# Side-chain substitutions in a minibinder against a DUF664 protein

A protein surface that mixes aromatic and aliphatic side chains with charged ones poses two problems at once. A binder has to cover the nonpolar groups closely, while leaving the neighbouring charges either paired or exposed to water. The site considered here, on a DUF664 domain-containing protein from Bacteroidota, is such a surface, spread over helices and loops. All the structures and binding outcomes that follow are computational predictions, not measurements.

The target sequence, which may be one domain of the protein, is: MNEIEKSSRRSFIGKTLALTSTLALTSLAFKPSERDNTIEEGLFMIGPRKGYTPLIGTLVSMLENMTSQVKQTIRDFTVEELDYQFDENANTIGALILHITSSEKFHQIGTLENRPLNEEELKFWYPARNLSDPSSKTIKGNEIEYYLKIMDAVRKDSLAGLKEKDDTWLLSLDEFVSTSEVPINKFWRWFHACEHMSNHNGQIKFLKSRLPLNKKD

The starting design, a 67-residue minibinder, is: MRPILVMLINMNFRLGERIEAVEDAMDYDEDDEDLKKTYKRLKKMLAEIREAIEEVEEELEEEEEED

This is the structural model for those sequences.
Amino acid sequence: MNEIEKSSRRSFIGKTLALTSTLALTSLAFKPSERDNTIEEGLFMIGPRKGYTPLIGTLVSMLENMTSQVKQTIRDFTVEELDYQFDENANTIGALILHITSSEKFHQIGTLENRPLNEEELKFWYPARNLSDPSSKTIKGNEIEYYLKIMDAVRKDSLAGLKEKDDTWLLSLDEFVSTSEVPINKFWRWFHACEHMSNHNGQIKFLKSRLPLNKKD
Amino acid sequence: MRPILVMLINMNFRLGERIEAVEDAMDYDEDDEDLKKTYKRLKKMLAEIREAIEEVEEELEEEEEED
């Protein structure tokens, strides 16, 4: 809440008091911030979030919506379903879940820490980041809770980092991936993370429809 | 040897992000010749990086088989 908003509200309230009569005492002359409840949160309310600047909060609302959709898609998979390959070249659902998360990790480190992945991070994330590589086959034998825990941990770090930033930072160029021909701001990188989640959620839904009859009743 | 692979893989990921952004920009501006040149240059660089990764990975496999 800034000084310009307070000044504008005082002027407006003064005119209102002149029109409504003396019964509208100064106790009704409210500070704009005390009456400002414009932030409405909810899964389908894309927009600002408390504790974040307006554009960062809007990004957070988009990330939360997309993750809710992914979690709804994946919440009940068994290990056998997570590891299922309908042919020798198919990605598993487990690999795709980590792949989504690895993309967020890449954007997180690149935008918030301005660096490439270090050796330990790359050792863990490379199999999920590069699904065409044979190392992606090592992603197997895990319960759904394993994947959900990793998703939550990466998101927790993303939100903690985003909370420390402002809209000016978000709109600033990302020198890591920008070119002179295609300037890219940090907001676009995080929007692309949302787009990436949506795309792979569709792939997971397709694989879900192709699973053999499962034993869960 | 391992450090060189870490560097090449990070270059591959960074270059991939640039290429995706250029592809999106070309969809909005189909006649921009500078974007087309940039795209070709980035794709060539990516191919060279991927060849280098394959070469390093083959050398690591040969060392493991000899041991």

The binder lays its first helix across the site, with a smaller contribution from its second. Each round makes one or more substitutions in the template, meaning the best design so far, and compares the variant with it.

## Round 1: N10Y

Binder N10, in the first helix, rests against target P116 and hydrogen bonds to the backbone of target L117. The N10Y variant is predicted to bind the target less well, and it has no reliable placement on the site. A small amide suits the exposed backbone of a loop, whereas tyrosine is probably too long to keep that bond.

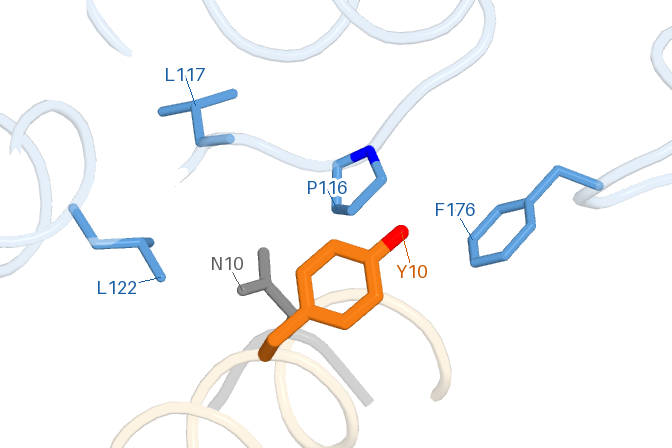
N10Y beside target P116, L117 and L122, with the old side chain in gray, the new one in orange and target residues in blue. In every panel, a dashed line is a polar contact in that particular model; the description keeps to bonds found in a majority of the models.

## Round 2: F13Q+R18I+L35N

Binder F13 lies among target F106, L122, Y126 and R129. Binder R18 touches target V177 and T179 and hydrogen bonds to the F176 backbone, while L35, in the binder's second helix, meets target E181. The predicted outcome of F13Q+R18I+L35N is a loss of binding, with no well-defined complex. Removing both an aromatic ring and a hydrogen bond donor could explain this, but the individual effects cannot be separated.

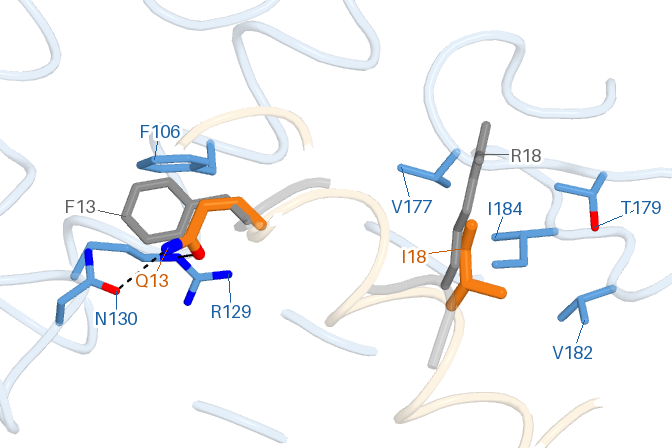
F13Q and R18I with target F106, R129, V177 and T179.

## Round 3: R14E+E17P+L35A

Binder R14 lies against target F176 and hydrogen bonds to its backbone. Binder E17 contacts target F106 and V177 and forms a salt bridge with R129, and binder L35 touches target E181. The computed verdict on R14E+E17P+L35A is that binding worsens, and the binder's position becomes uncertain. Proline is a natural suspect because it interrupts helical hydrogen bonding, although the other substitutions may contribute.

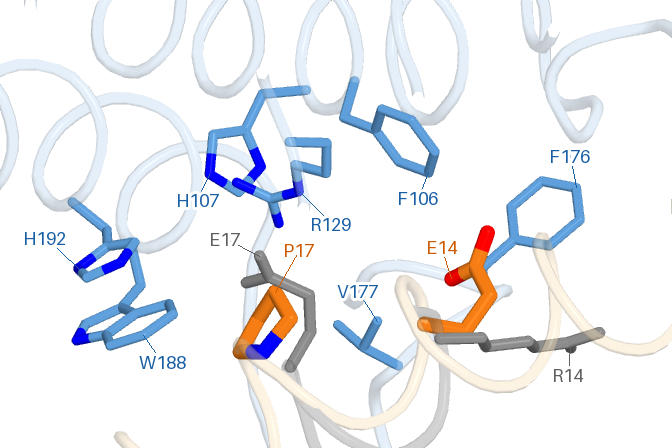
R14E and E17P with target F106, R129, F176 and V177.

## Round 4: F13R

This round changes only binder F13, the ring surrounded by target F106, L122, Y126 and R129. The F13R variant is expected to bind more weakly, and no dependable arrangement of the two chains emerges. Arginine would bring a positive charge into a largely nonpolar patch beside target R129, which probably makes it a poor replacement for the ring.

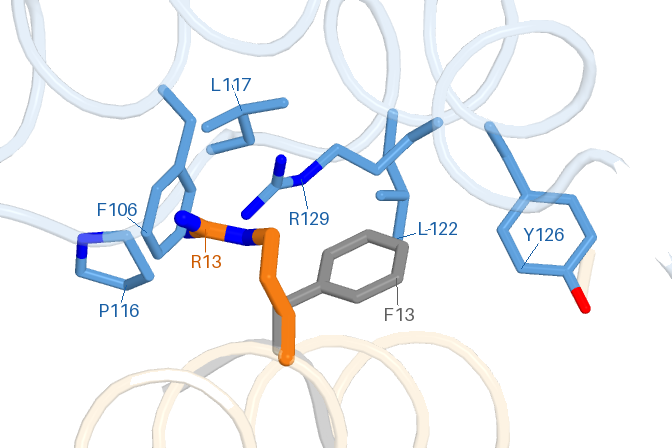
F13R, laid onto the earlier design's pose, with target F106, L122, Y126 and R129.

## Round 5: F13M+A21G+L35F

Binder F13 occupies the patch around target F106, binder A21 sits against target I184 and W188, and binder L35 adjoins target E181. The modelled outcome of F13M+A21G+L35F is a loss of binding, without a settled position on the target. Methionine is nonpolar but may not reproduce the packing of a flat ring; with three substitutions together, this remains conjecture.

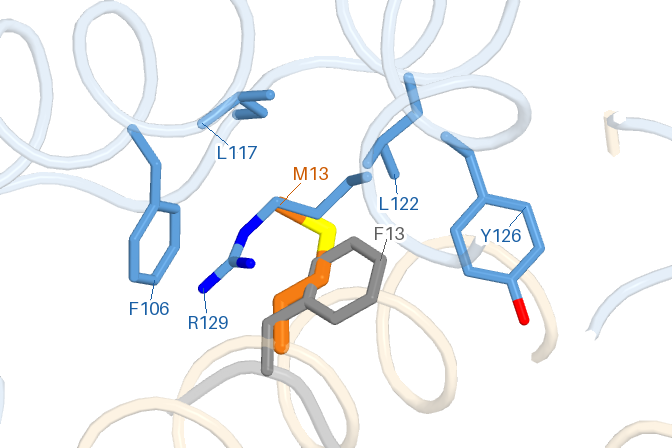
F13M with target F106, L122, Y126 and R129.

## Round 6: R2L+I9T

Binder R2, in the opening loop, has no lasting contact with the target, while binder I9 leans on target L122 and Y126. Predicted binding holds steady with R2L+I9T. L2 also stays clear of the target, and T9 touches the same residues as isoleucine. Threonine keeps a branched shape and a methyl group, which seems sufficient here.

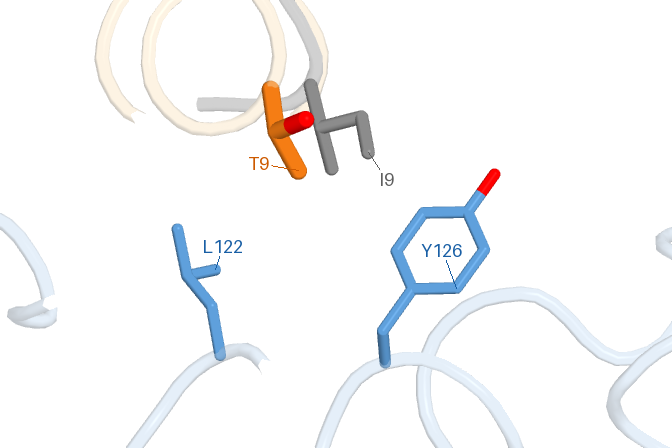
I9T with target L122 and Y126.

## Round 7: A21M

The methyl group of binder A21 points at target I184 and W188. The A21M variant is predicted to bind less well, and its placement is unreliable. Although methionine matches the nonpolar character of these neighbours, the helix probably approaches them too closely to admit a longer side chain.

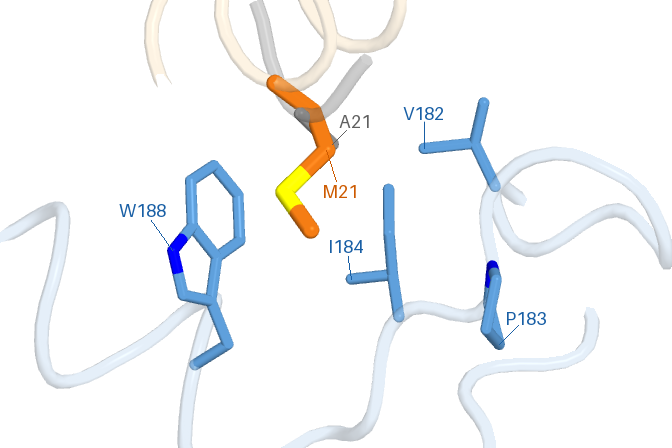
A21M with target V182, I184 and W188.

## Round 8: A21F+V22W

Binder A21 contacts target I184 and W188, and the adjacent binder V22 only grazes target V182. The computed outcome of A21F+V22W is a loss of binding, with no convincing complex. Crowding at position 21 would agree with the methionine result, though the tryptophan could also obstruct the target loop.

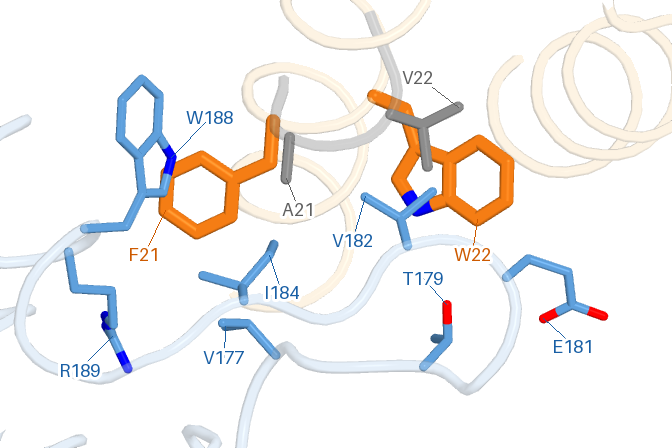
A21F and V22W with target V182, I184 and W188.

## Round 9: F13Y+E20Q+T38N

Binder F13 touches target F106, L122, Y126 and R129. Binder E20 hydrogen bonds to target H192, and T38, in the binder's second helix, both touches and hydrogen bonds to target E181. The verdict on F13Y+E20Q+T38N is that modelled binding stays about level.

Y13 keeps target F106 and R129, but trades L122 and Y126 for a hydrogen bond to N130. Binder Q20 and N38 only brush their former partners, and binder A25 leaves target V182. Meanwhile, binder E17 gains a hydrogen bond to target H107 and a salt bridge with R189. Gains and losses may cancel, with the retained ring helping to hold the helix in place.

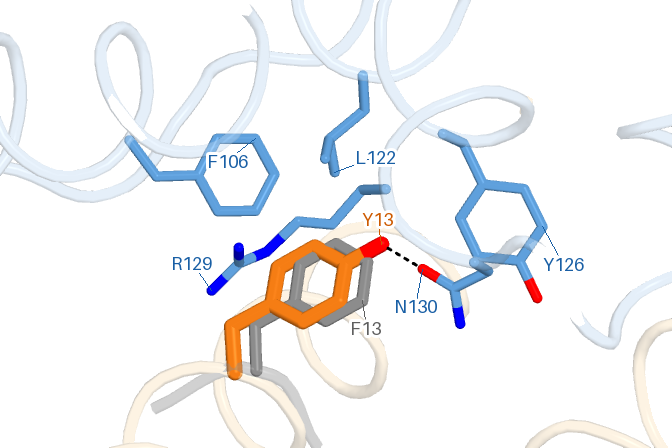
F13Y with target F106, L122, Y126, R129 and N130.

## Round 10: N10Q+F13Y+A21E

Binder N10 bonds to the target L117 backbone, F13 covers the patch around target F106, and A21 faces target I184 and W188. The N10Q+F13Y+A21E variant is expected to bind worse, and the prediction leaves its position unresolved. Since Y13 is tolerated in round 9, suspicion falls on the longer amide at position 10 or the carboxylate in the close nonpolar space at position 21.

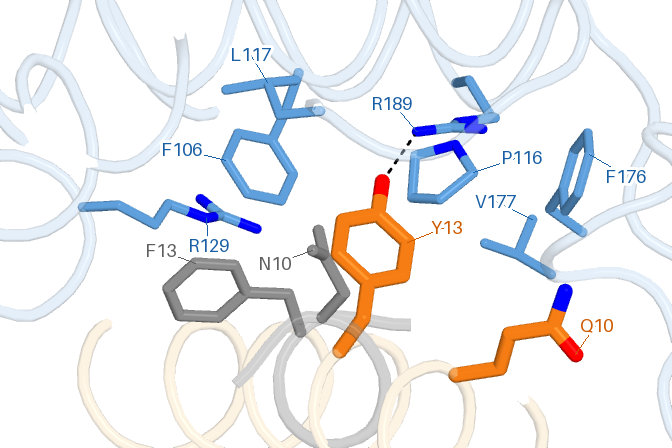
N10Q and F13Y with target F106, P116, L117 and R129.

## Round 11: R14A

Binder R14 meets target F176 through both packing and a hydrogen bond to its backbone. The predicted outcome of R14A is no real change in binding. A14 still touches target F176. Binder R18 bonds to the target V177 backbone but stops packing against that residue, binder R41 pairs with target E181, and binder A25 loses target V182. The R14 hydrogen bond thus appears dispensable, perhaps because other arginines compensate along the same loop.

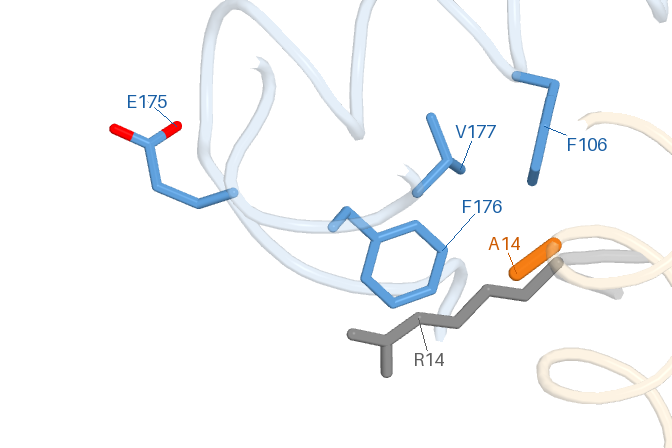
R14A with target E175, F176 and V177.

## Round 12: R14M+A21W

Binder R14 lies on target F176, and binder A21 on target I184 and W188. With R14M+A21W, computed binding worsens and no trustworthy pose is found. Position 14 can do without its arginine, so the bulky tryptophan at position 21 is the likelier cause, although M14 is not tested alone.

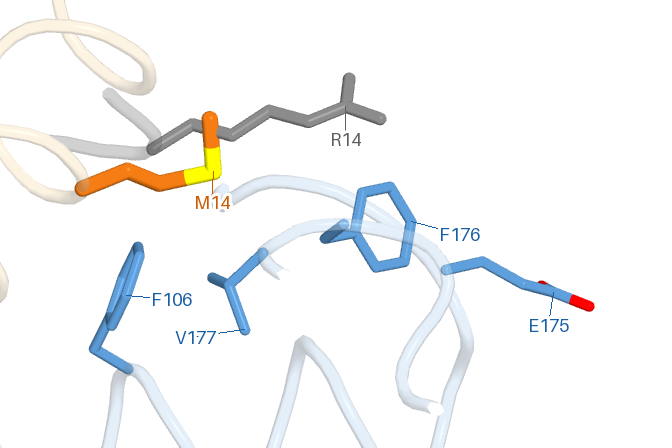
R14M with target E175, F176 and V177.

## Round 13: E20K

Binder E20 hydrogen bonds to target H192. The E20K variant is predicted to bind about as well as the template. K20 lies against the histidine without that bond, and binder D24 is no longer close to the like charge of target E195. Tolerance of a charge reversal suggests that position 20 makes few chemical demands.

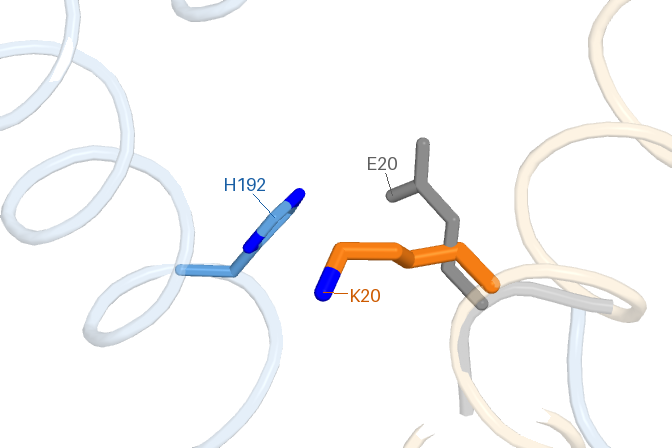
E20K with target H192.

## Round 14: E17Q+E20A+A21G

Binder E17 touches target F106 and V177 and pairs with R129; binder E20 bonds to target H192, and binder A21 meets target I184 and W188. The modelled outcome of E17Q+E20A+A21G is essentially unchanged binding.

Q17 gives up the salt bridge but contacts target F106, H107 and V177. A20 loses the histidine, G21 skims target V182, I184 and W188, and binder R18 gains a bond to the target S178 backbone. Neither acidic side chain seems essential. Glycine is also acceptable in this setting, which makes it a less likely cause of the loss in round 5.

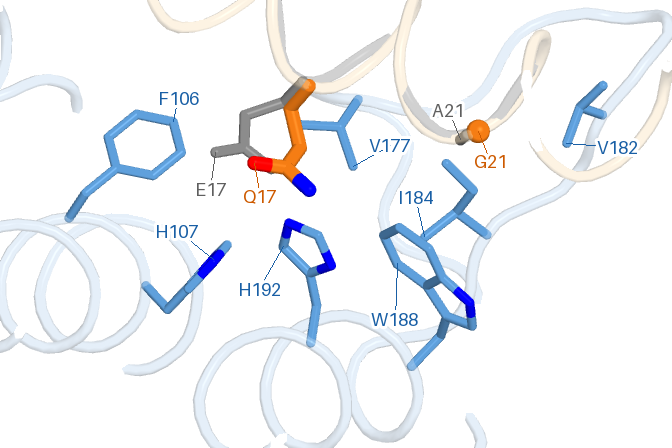
E17Q and A21G with target F106, H107, V177, I184 and W188.

## Round 15: E17F

Binder E17 sits between target F106 and V177, with its carboxylate paired to target R129. The verdict on E17F is that predicted binding improves, and this variant becomes the template.

F17 retains target F106 and V177 and also reaches H107, W188, R189 and H192. This part of the site is lined with rings, and a phenyl group can cover surface that glutamate leaves unused. The broader packing apparently outweighs the lost salt bridge.

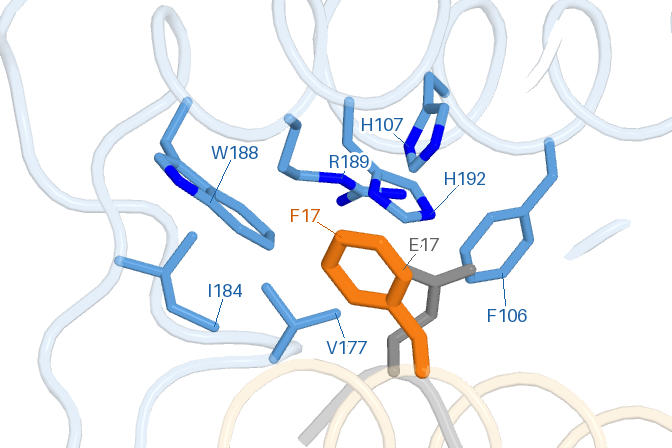
E17F with target F106, H107, V177, W188, R189 and H192.

## Round 16: I9L+N12D

In the template carrying F17, binder I9 touches target L122 and Y126, while N12, one helical turn along, has no consistent partner. The I9L+N12D variant is predicted to bind far better and becomes the template.

L9 keeps the same neighbours. D12 lies against target Y126, hydrogen bonds to it and forms a salt bridge with R129. Binder F13 now also reaches target L117 and W125, and binder D24 meets target W188. Binder V6 loses target E119, and binder R18 loses its bond to target F176 and its packing on V177.

A plausible reading is that D12 gives target R129 an acidic partner in place of E17, while F17 keeps its aromatic contacts. Leucine may also help the helix form or seat itself, so neither substitution can take sole credit.

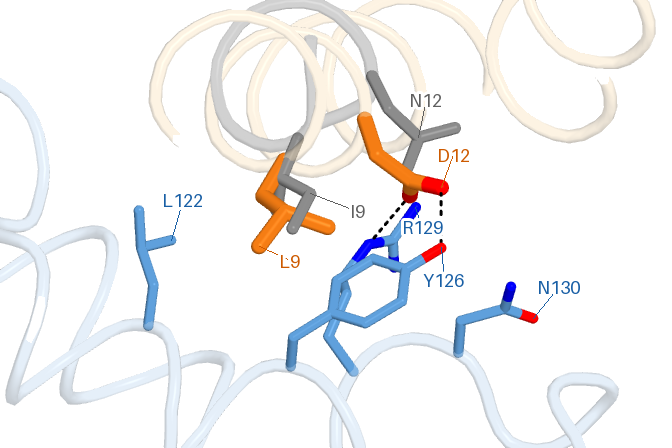
I9L and N12D with target L122, Y126 and R129.

## Round 17: I4L

Binder I4, near the start of the first helix, makes no persistent contact with the target. The computed outcome of I4L is no appreciable change in binding, and the template is kept. L4 likewise finds no partner, as is reasonable for an exchange of isomers away from the interface.

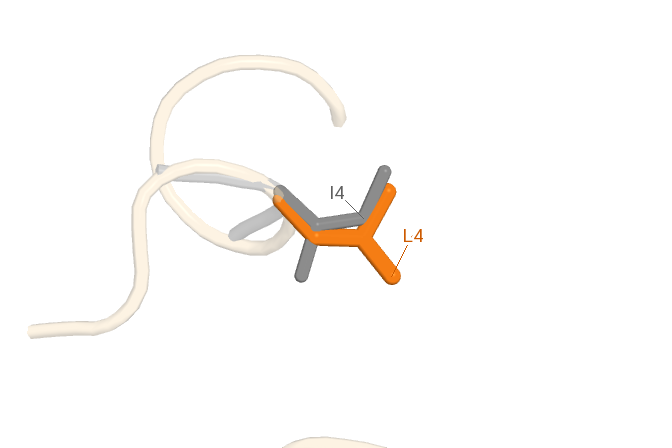
I4L, with no target residue near enough to be drawn.

## Round 18: R18Q+D34A+M45E

Binder R18 now only brushes target V177 and T179, and D34 and M45, in the binder's second helix, have no stable target contacts. Predicted binding improves with R18Q+D34A+M45E, and all three substitutions are carried forward.

Q18 rests on target V177 and hydrogen bonds to its backbone. A34 lightly touches target E181, and E45 remains off the interface. Binder L35 regains target E181, while binder D24 loses target W188. The shorter amide may fit the loop better than arginine, and removing D34 may ease repulsion near target E181, but these effects are not isolated.

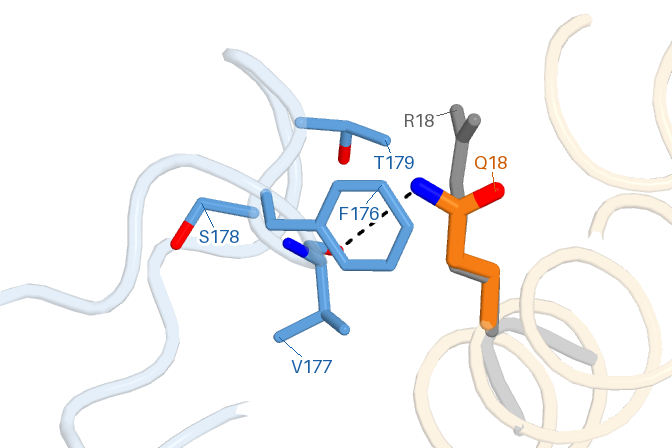
R18Q with target F176, V177, S178 and T179.

## The resulting design

The best design overall carries I9L+N12D+E17F+R18Q+D34A+M45E. It is predicted to bind far better than the starting design, and its interface is modelled with confidence.

Its sequence is: MRPILVMLLNMDFRLGFQIEAVEDAMDYDEDDEALKKTYKRLKKELAEIREAIEEVEEELEEEEEED

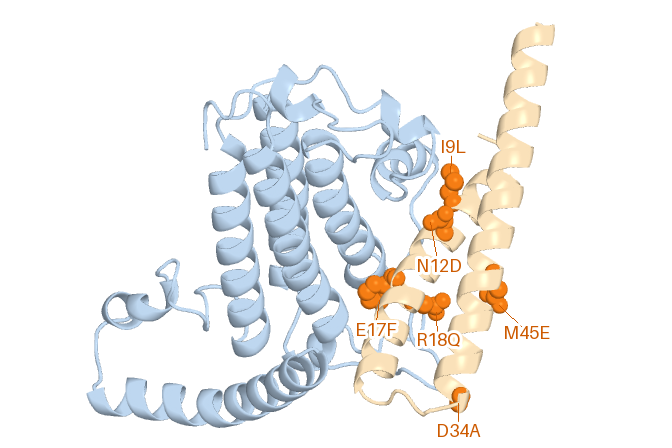
The whole final complex, with the target in pale blue, the binder in pale orange and side chains that differ from the start as orange spheres.

## What this target wants from a binder

The predictions favor a helix with aromatic rings at binder positions 13 and 17. F13 covers target F106, L117, L122, W125, Y126 and R129, while F17 extends from F106 toward H107, V177, I184, W188, R189 and H192. Binder V6 and L9 continue the nonpolar face over target L122 and Y126.

Around these rings, the favored designs place compact polar groups at the binder's edges: N10 against the target L117 backbone, D12 beside target Y126 and R129, and Q18 against the target V177 backbone. The support for D12 and Q18 comes from combined substitutions. Binder position 21, facing target W188, appears to need a very small residue, whereas position 14 accepts alanine and position 20 accepts varied side chains.

The predictions argue against enlarging binder positions 10 or 21, against arginine at position 13 and, less directly, against proline within the contacting helix. Like charges remain close where binder D24, R50 and E57 approach target E195, R129 and D133, respectively, and substitutions at these binder positions are untested. Overall, the modelled site favors close aromatic packing, with charged and hydrogen-bonding groups placed at its rim.